Mutational analysis of an antibody Fv designed against an SCP2 domain-containing protein

The target is an SCP2 domain-containing protein from Gammaproteobacteria, with the sequence: MKMTLLLIALGLKLQANALLDQSFRKKIRHINRIVVIKTADGKHSYSYLFRNNMIFCHPGSNKHATVELIWADPEKALQVMLSNEQLDTFSAMGKGELVIKGNFQDALWFTDIAT

The starting Fv, numbered sequentially along each chain, is: VH: QVQLVQSGAEVKKPGSSVKVSCKASGGSIRNEMISWVRQAPGQGLEWMGWILALADLTNYAQKFQGRVIITADESSNTAYMELNSLKSEDTAVYYCAKYDLGVYEGDYYTLILLADIWGQGTMVTVSS VL: DIVLTQTPLSLPVSLGDQASISCRSSQSLSDSLGNNNLHWYLQKPGQSPKLLIYKVSNRFSGVPDRFSGSGSGTDFTLKISRVEAEDLGVYFCSQPGPGLAYTFGAGTKLELK

Folding the sequences together gives this model.
Amino acid sequence: MKMTLLLIALGLKLQANALLDQSFRKKIRHINRIVVIKTADGKHSYSYLFRNNMIFCHPGSNKHATVELIWADPEKALQVMLSNEQLDTFSAMGKGELVIKGNFQDALWFTDIAT
Amino acid sequence: QVQLVQSGAEVKKPGSSVKVSCKASGGSIRNEMISWVRQAPGQGLEWMGWILALADLTNYAQKFQGRVIITADESSNTAYMELNSLKSEDTAVYYCAKYDLGVYEGDYYTLILLADIWGQGTMVTVSS
Amino acid sequence: DIVLTQTPLSLPVSLGDQASISCRSSQSLSDSLGNNNLHWYLQKPGQSPKLLIYKVSNRFSGVPDRFSGSGSGTDFTLKISRVEAEDLGVYFCSQPGPGLAYTFGAGTKLELK
Repeated sequence: MKMTLLLIALGLKLQANALLDQSFRKKIRHINRIVVIKTADGKHSYSYLFRNNMIFCHPGSNKHATVELIWADPEKALQVMLSNEQLDTFSAMGKGELVIKGNFQDALWFTDIAT
Repeated sequence: QVQLVQSGAEVKKPGSSVKVSCKASGGSIRNEMISWVRQAPGQGLEWMGWILALADLTNYAQKFQGRVIITADESSNTAYMELNSLKSEDTAVYYCAKYDLGVYEGDYYTLILLADIWGQGTMVTVSS
Repeated sequence: DIVLTQTPLSLPVSLGDQASISCRSSQSLSDSLGNNNLHWYLQKPGQSPKLLIYKVSNRFSGVPDRFSGSGSGTDFTLKISRVEAEDLGVYFCSQPGPGLAYTFGAGTKLELK
């Protein structure tokens, strides 16, 4: 429940930045990527689509995702994502709390723009 | 294969600063995690910090926080470590190392963070 | 911070001996996936450190099979089945830390009696 709200709120934040923040628009310019964030238990998933300098979001996974960010524990995901620190995200990967499936460069890019 | 070549030995006075360079060849430092590790004479290895230029991200050991600055210059393909307020205890060989950030196991990327390529080392002597 | 304690600090051997080096961590090194990220390096005199073993038991490319690693959680061991002259030097265990803040053991000097 809290995890689902966080994923929706992240989508809204990214969309607002695409509208309102010139620096952010430069980071997403000409990007065509689909990022999924989900939990390993399968209870939470959300997709972020980057196309035509815009961001679209939908609940659930997307088979065309270039990368999936898979959290072992929704509570830990909340803690790390709410910290808004890229180093905390990398630390979570080092601990196995966050697992990356797919293109790691896309994961690095996404964590940069989402922070 | 990436190779790392460091700047030459330096002799410094207490209170001064040193900036050691680490030039990469055979690959771009932008895509590498470059770490700095030092070794005082007859002592073990001590991690100082790393930079990942692709993510514009640095991390420093607590002991060196506030005294060390690690940077990368992509145009010269060179990483730098600057240590300020030198003391005699800072006399050491300073290494840069390229860390293998991770590997794929199937479609999954796993961080392993091991140093597979090391520079030759730079001796920094701090004496009055 | 995670502290790695190596024993012994000095290990005198004769060529052909079996050698065993211990590394104990102050906290479990098992991550959420059950992996233990504990690595072993050898530093020969006058050289930079070189990777021997990664993730407890995996030999790095070119490392002879007389080197083996084992352990889990807090206790790890490096063994050399028959010491050769090229094996002399200082052995370090290392872990990359869950926060990507590396630590090294103090080292074990493998030297001739």

All structures and effects on binding described here are computed estimates, and none has been tested by experiment.

For binding to the target, heavy-chain N59R/Y109E is predicted to be severely detrimental. In the starting design, heavy-chain N59 in CDR-H2 rests against target L87, while heavy-chain Y109 in CDR-H3 pairs its backbone with that of target I100 and lies against I100 and F104. The mutant cannot be placed reliably on the target, so its contacts are unknown. A carboxylate would plausibly suit that hydrophobic surface poorly, but either mutation could be responsible. The starting design remains the incumbent, the best design so far.

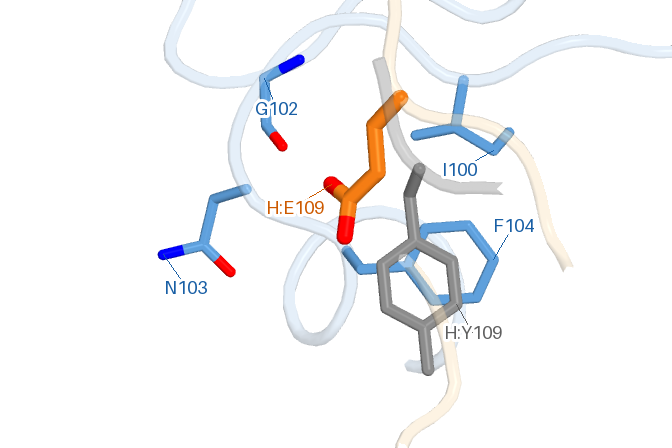
Heavy-chain Y109E, with the old side chain in gray, the new one in orange, and target I100, G102, N103 and F104 in blue. Throughout, dashed lines are the polar contacts of just the one model drawn; the text follows the consensus of the predictions, so the two can differ.

What heavy-chain N59K/Y104E does is sharply reduce predicted binding. Heavy-chain Y104 in CDR-H3 originally hydrogen-bonds to the backbone of target G102 and F104, and the mutant again has no dependable binding geometry. Both this mutant and the previous one put a positive charge at heavy-chain position 59, but both also remove a tyrosine, so the causes cannot be separated. The incumbent stands.

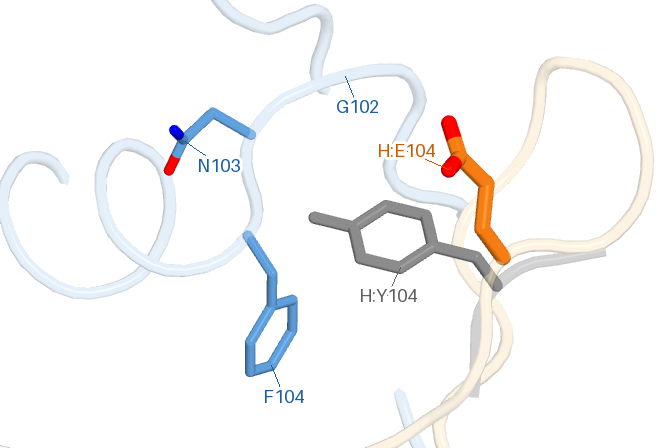
Heavy-chain Y104E beside target G102, N103 and F104.

Once heavy-chain L57R is made, the binder is expected to grip the target more loosely than the incumbent does. This CDR-H2 leucine lies against target F90, whereas arginine only grazes target E85 and Q86. Elsewhere, the backbone hydrogen bond between light-chain S32 and target K95 disappears. The aromatic ring probably prefers a compact nonpolar neighbor to a long charged one, and leucine is retained.

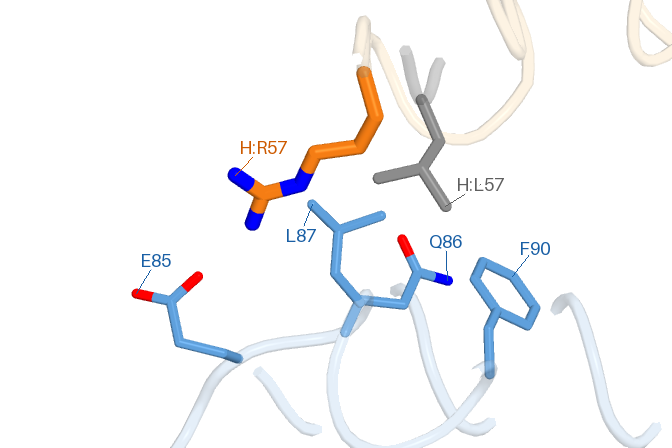
Heavy-chain L57R with target E85, Q86, L87 and F90.

Given heavy-chain Y104T/Y108W, modeled binding drops steeply. Threonine loses the hydrogen bonds to the backbone of target G102 and F104 and finds no lasting contact in their place. At position 108, also in CDR-H3, tryptophan keeps the tyrosine's contacts with target V99 and K101 and adds I70. The short reach of threonine is the likelier cause, although a cost from the bulkier tryptophan cannot be excluded. Neither mutation is kept.

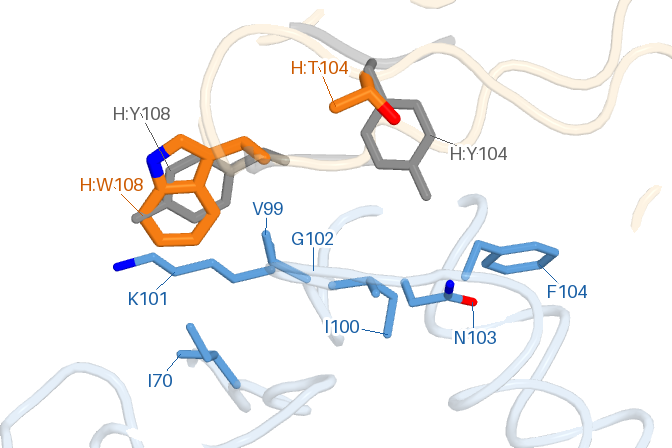
Heavy-chain Y104T/Y108W with target I70 and the stretch from V99 to F104.

Predicted affinity after light-chain P98L is improved. Like the proline, this CDR-L3 leucine lies against target K95, and its backbone gains a hydrogen bond to target S91. Proline restricts the main chain and has no amide hydrogen, so replacing it may let the loop settle more favorably against the target helix. This mutant becomes the incumbent.

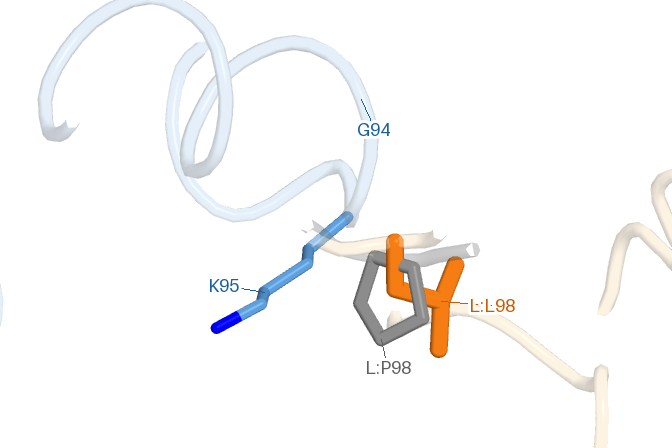
Light-chain P98L beside target G94 and K95.

For binding to the target, light-chain L33N is predicted to be about neutral. The CDR-L1 leucine rests on target G96, while asparagine only brushes G96 and V99. That contact appears to contribute little, but with nothing gained the incumbent keeps its leucine.

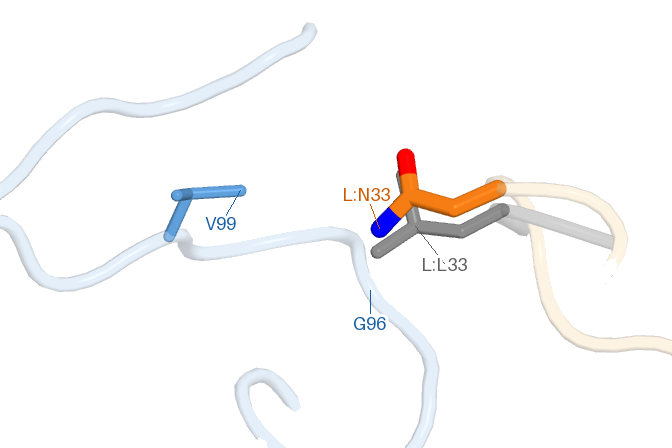
Light-chain L33N beside target G96 and V99.

The effect of heavy-chain Y109F/light-chain D31N is to boost computed binding. Phenylalanine preserves the backbone pairing with target I100 and the packing against I100 and F104, so these contacts do not need the tyrosine hydroxyl. In CDR-L1, asparagine stays against target K95 and adds a hydrogen bond to the backbone of G94, plausibly because its amide can donate to a carbonyl as aspartate cannot. The gain comes despite heavy-chain L111 losing contact with target F104. Neither mutation can be credited alone, and both pass into the incumbent.

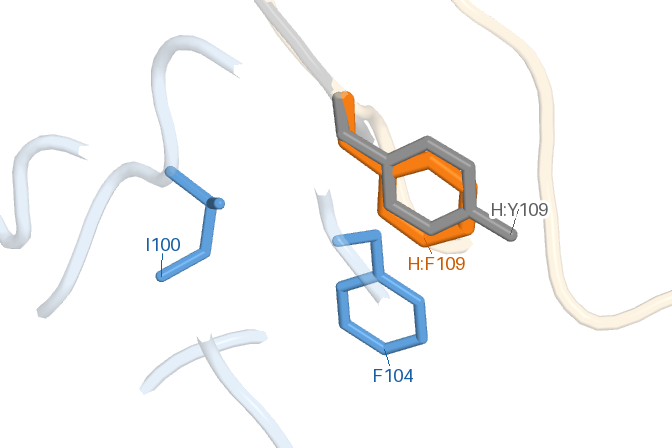
Heavy-chain Y109F with target I100 and F104.

With heavy-chain A55L in place, the binder is expected to hold the target more tightly than the incumbent does. The CDR-H2 alanine scarcely reaches target Q86, whereas leucine fits against Q86, F90 and D112. The larger side chain probably fills unused space and extends the nonpolar cover that heavy-chain L52 and L57 give to target F90. The mutation is carried forward.

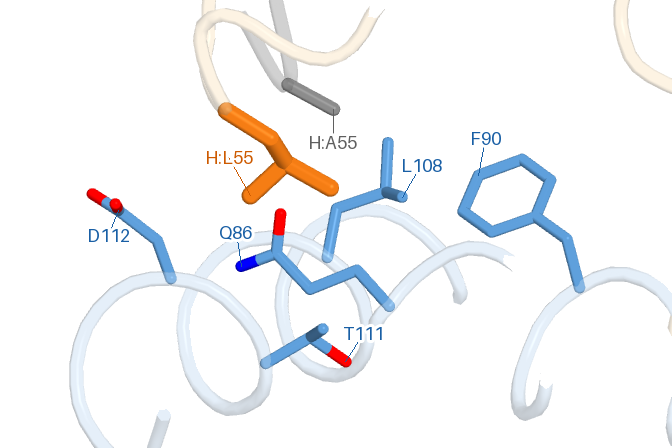
Heavy-chain A55L among target Q86, F90, L108, T111 and D112.

Modeled binding falls markedly with heavy-chain F109I. Isoleucine retains both the backbone hydrogen bond to target I100 and the packing against I100 and F104, so the contacts do not explain the loss. Since tyrosine and phenylalanine are both accommodated, the site may need the shape of a flat aromatic ring, which a β-branched aliphatic side chain cannot supply. Phenylalanine stays.

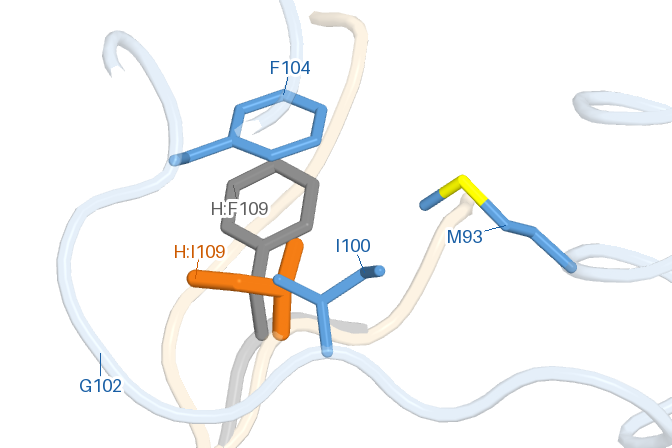
Heavy-chain F109I with target M93, I100, G102 and F104.

After light-chain S32L, predicted affinity is essentially unchanged. The CDR-L1 serine pairs its backbone with target K95 and also hydrogen-bonds through its side chain to the backbone of K95 and G96. Leucine keeps the main-chain bond and exchanges the others for packing against target G96 and E97. The exchange seems roughly even, and the incumbent keeps serine.

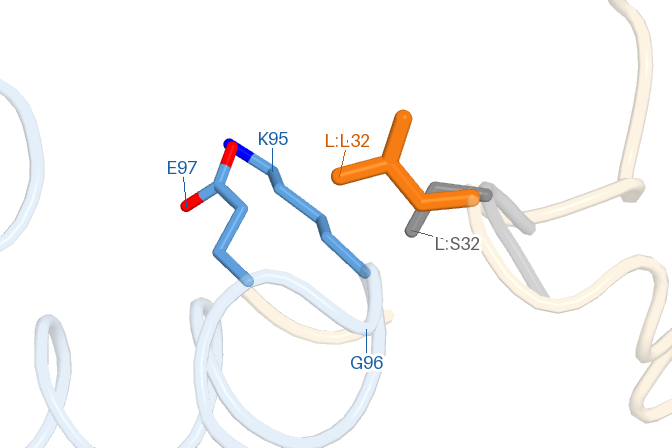
Light-chain S32L beside target K95, G96 and E97.

Light-chain L33N, now made in the updated incumbent, is again about neutral for predicted binding. As before, the leucine's contact with target G96 gives way to a glancing approach to G96 and V99. Agreement across two backgrounds supports the inference that this side chain contributes little, and the mutation is not adopted.

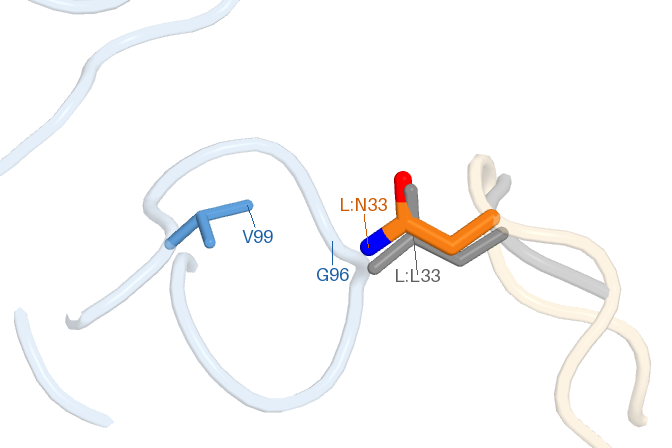
Light-chain L33N in the updated background, with target G96 and V99.

What light-chain L98Y does is leave computed binding much as it was. In the present incumbent, the leucine only skims target S91 and G94. Tyrosine recovers the backbone hydrogen bond to S91 and the contact with K95, yet brings no clear benefit. The earlier gain at this position may therefore owe more to removing proline than to those particular contacts. Leucine is retained.

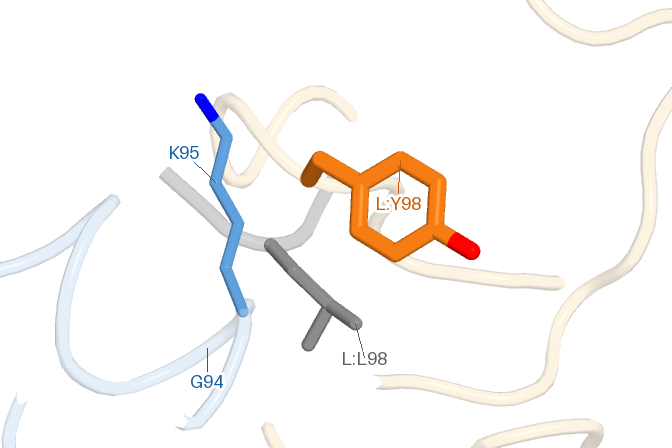
Light-chain L98Y beside target G94 and K95.

Once heavy-chain Y108D is made, the binder is expected to hold the target less tightly than the incumbent does. Tyrosine spans target V99 and K101, but aspartate contacts only V99. Although a carboxylate might seem a natural partner for the lysine, no salt bridge appears. A broad ring probably covers the valine and the lysine's aliphatic stem better than a short charged group can. The incumbent is unchanged.

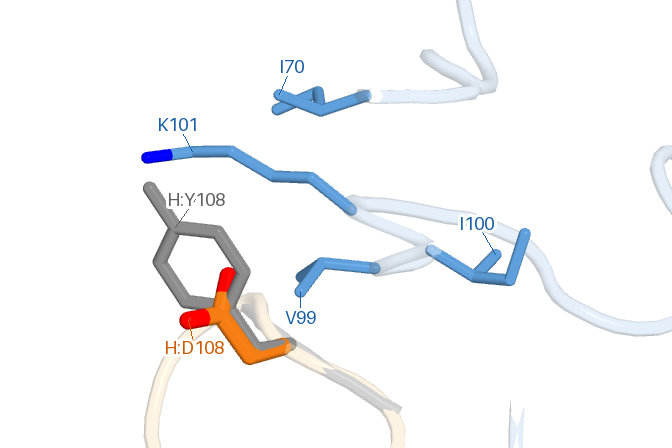
Heavy-chain Y108D with target I70, V99, I100 and K101.

Given light-chain S30L, modeled binding stays about level. Neither serine nor leucine at this CDR-L1 position makes a persistent contact with the target, so the added hydrophobic surface presumably has nothing to bury against. The mutation is set aside.

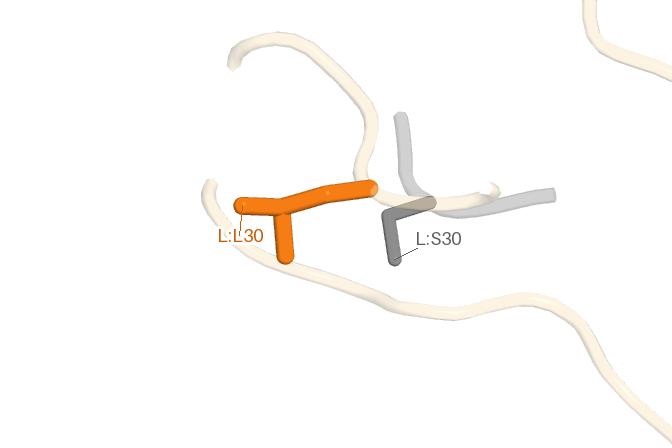
Light-chain S30L, with no target residue near enough to be drawn.

The best design overall combines heavy-chain A55L/Y109F with light-chain D31N/P98L. It is predicted to bind far better than the starting design, and its interface is modeled with confidence. Its sequence is: VH: QVQLVQSGAEVKKPGSSVKVSCKASGGSIRNEMISWVRQAPGQGLEWMGWILALLDLTNYAQKFQGRVIITADESSNTAYMELNSLKSEDTAVYYCAKYDLGVYEGDYFTLILLADIWGQGTMVTVSS VL: DIVLTQTPLSLPVSLGDQASISCRSSQSLSNSLGNNNLHWYLQKPGQSPKLLIYKVSNRFSGVPDRFSGSGSGTDFTLKISRVEAEDLGVYFCSQPGLGLAYTFGAGTKLELK

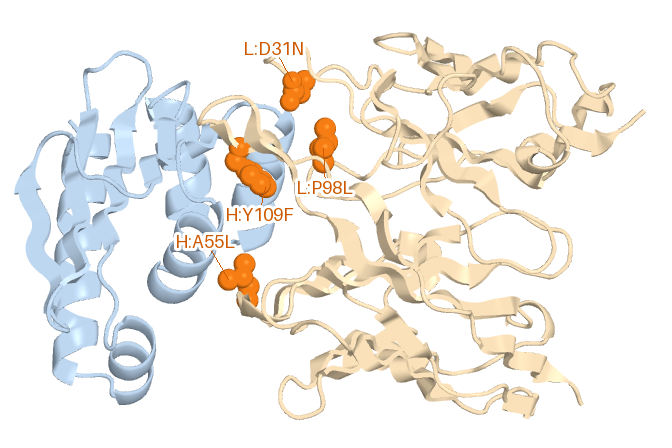
The final complex, with the target in pale blue, the binder in pale orange and the side chains that differ from the start as orange spheres.

The predictions favor a binder whose CDR-H3 runs along target V99 to F104. Heavy-chain D107 and F109 pair their backbones with target G102 and I100 respectively, and heavy-chain L101 and L111 add nonpolar contacts with target F104 and M93. Heavy-chain position 109 does best with an aromatic ring, and position 108 prefers tyrosine to aspartate. Heavy-chain Y104 is worth preserving for its hydrogen bonds to the target backbone, although the evidence comes only from double mutants.

Against the helical surface around target L87, F90 and L108, the predictions favor a hydrophobic CDR-H2, comprising heavy-chain W50, L52, L54, L55 and L57. Single mutants support leucine at positions 55 and 57. The unmutated heavy-chain N31 also hydrogen-bonds to target Q105 in the final model. Near target G94 to G96, the favored design forms hydrogen bonds to the backbone through light-chain N31 and S32, though the benefit of that asparagine is not isolated. Light-chain position 98 does about equally well with leucine or tyrosine, and light-chain positions 30, 32 and 33 tolerate the substitutions tried.

The predictions disfavor proline at light-chain position 98, isoleucine at heavy-chain position 109, and charged replacements for the heavy-chain residues that cover the target's nonpolar side chains. Every mutant that introduces such a charge is predicted to bind less well than its incumbent.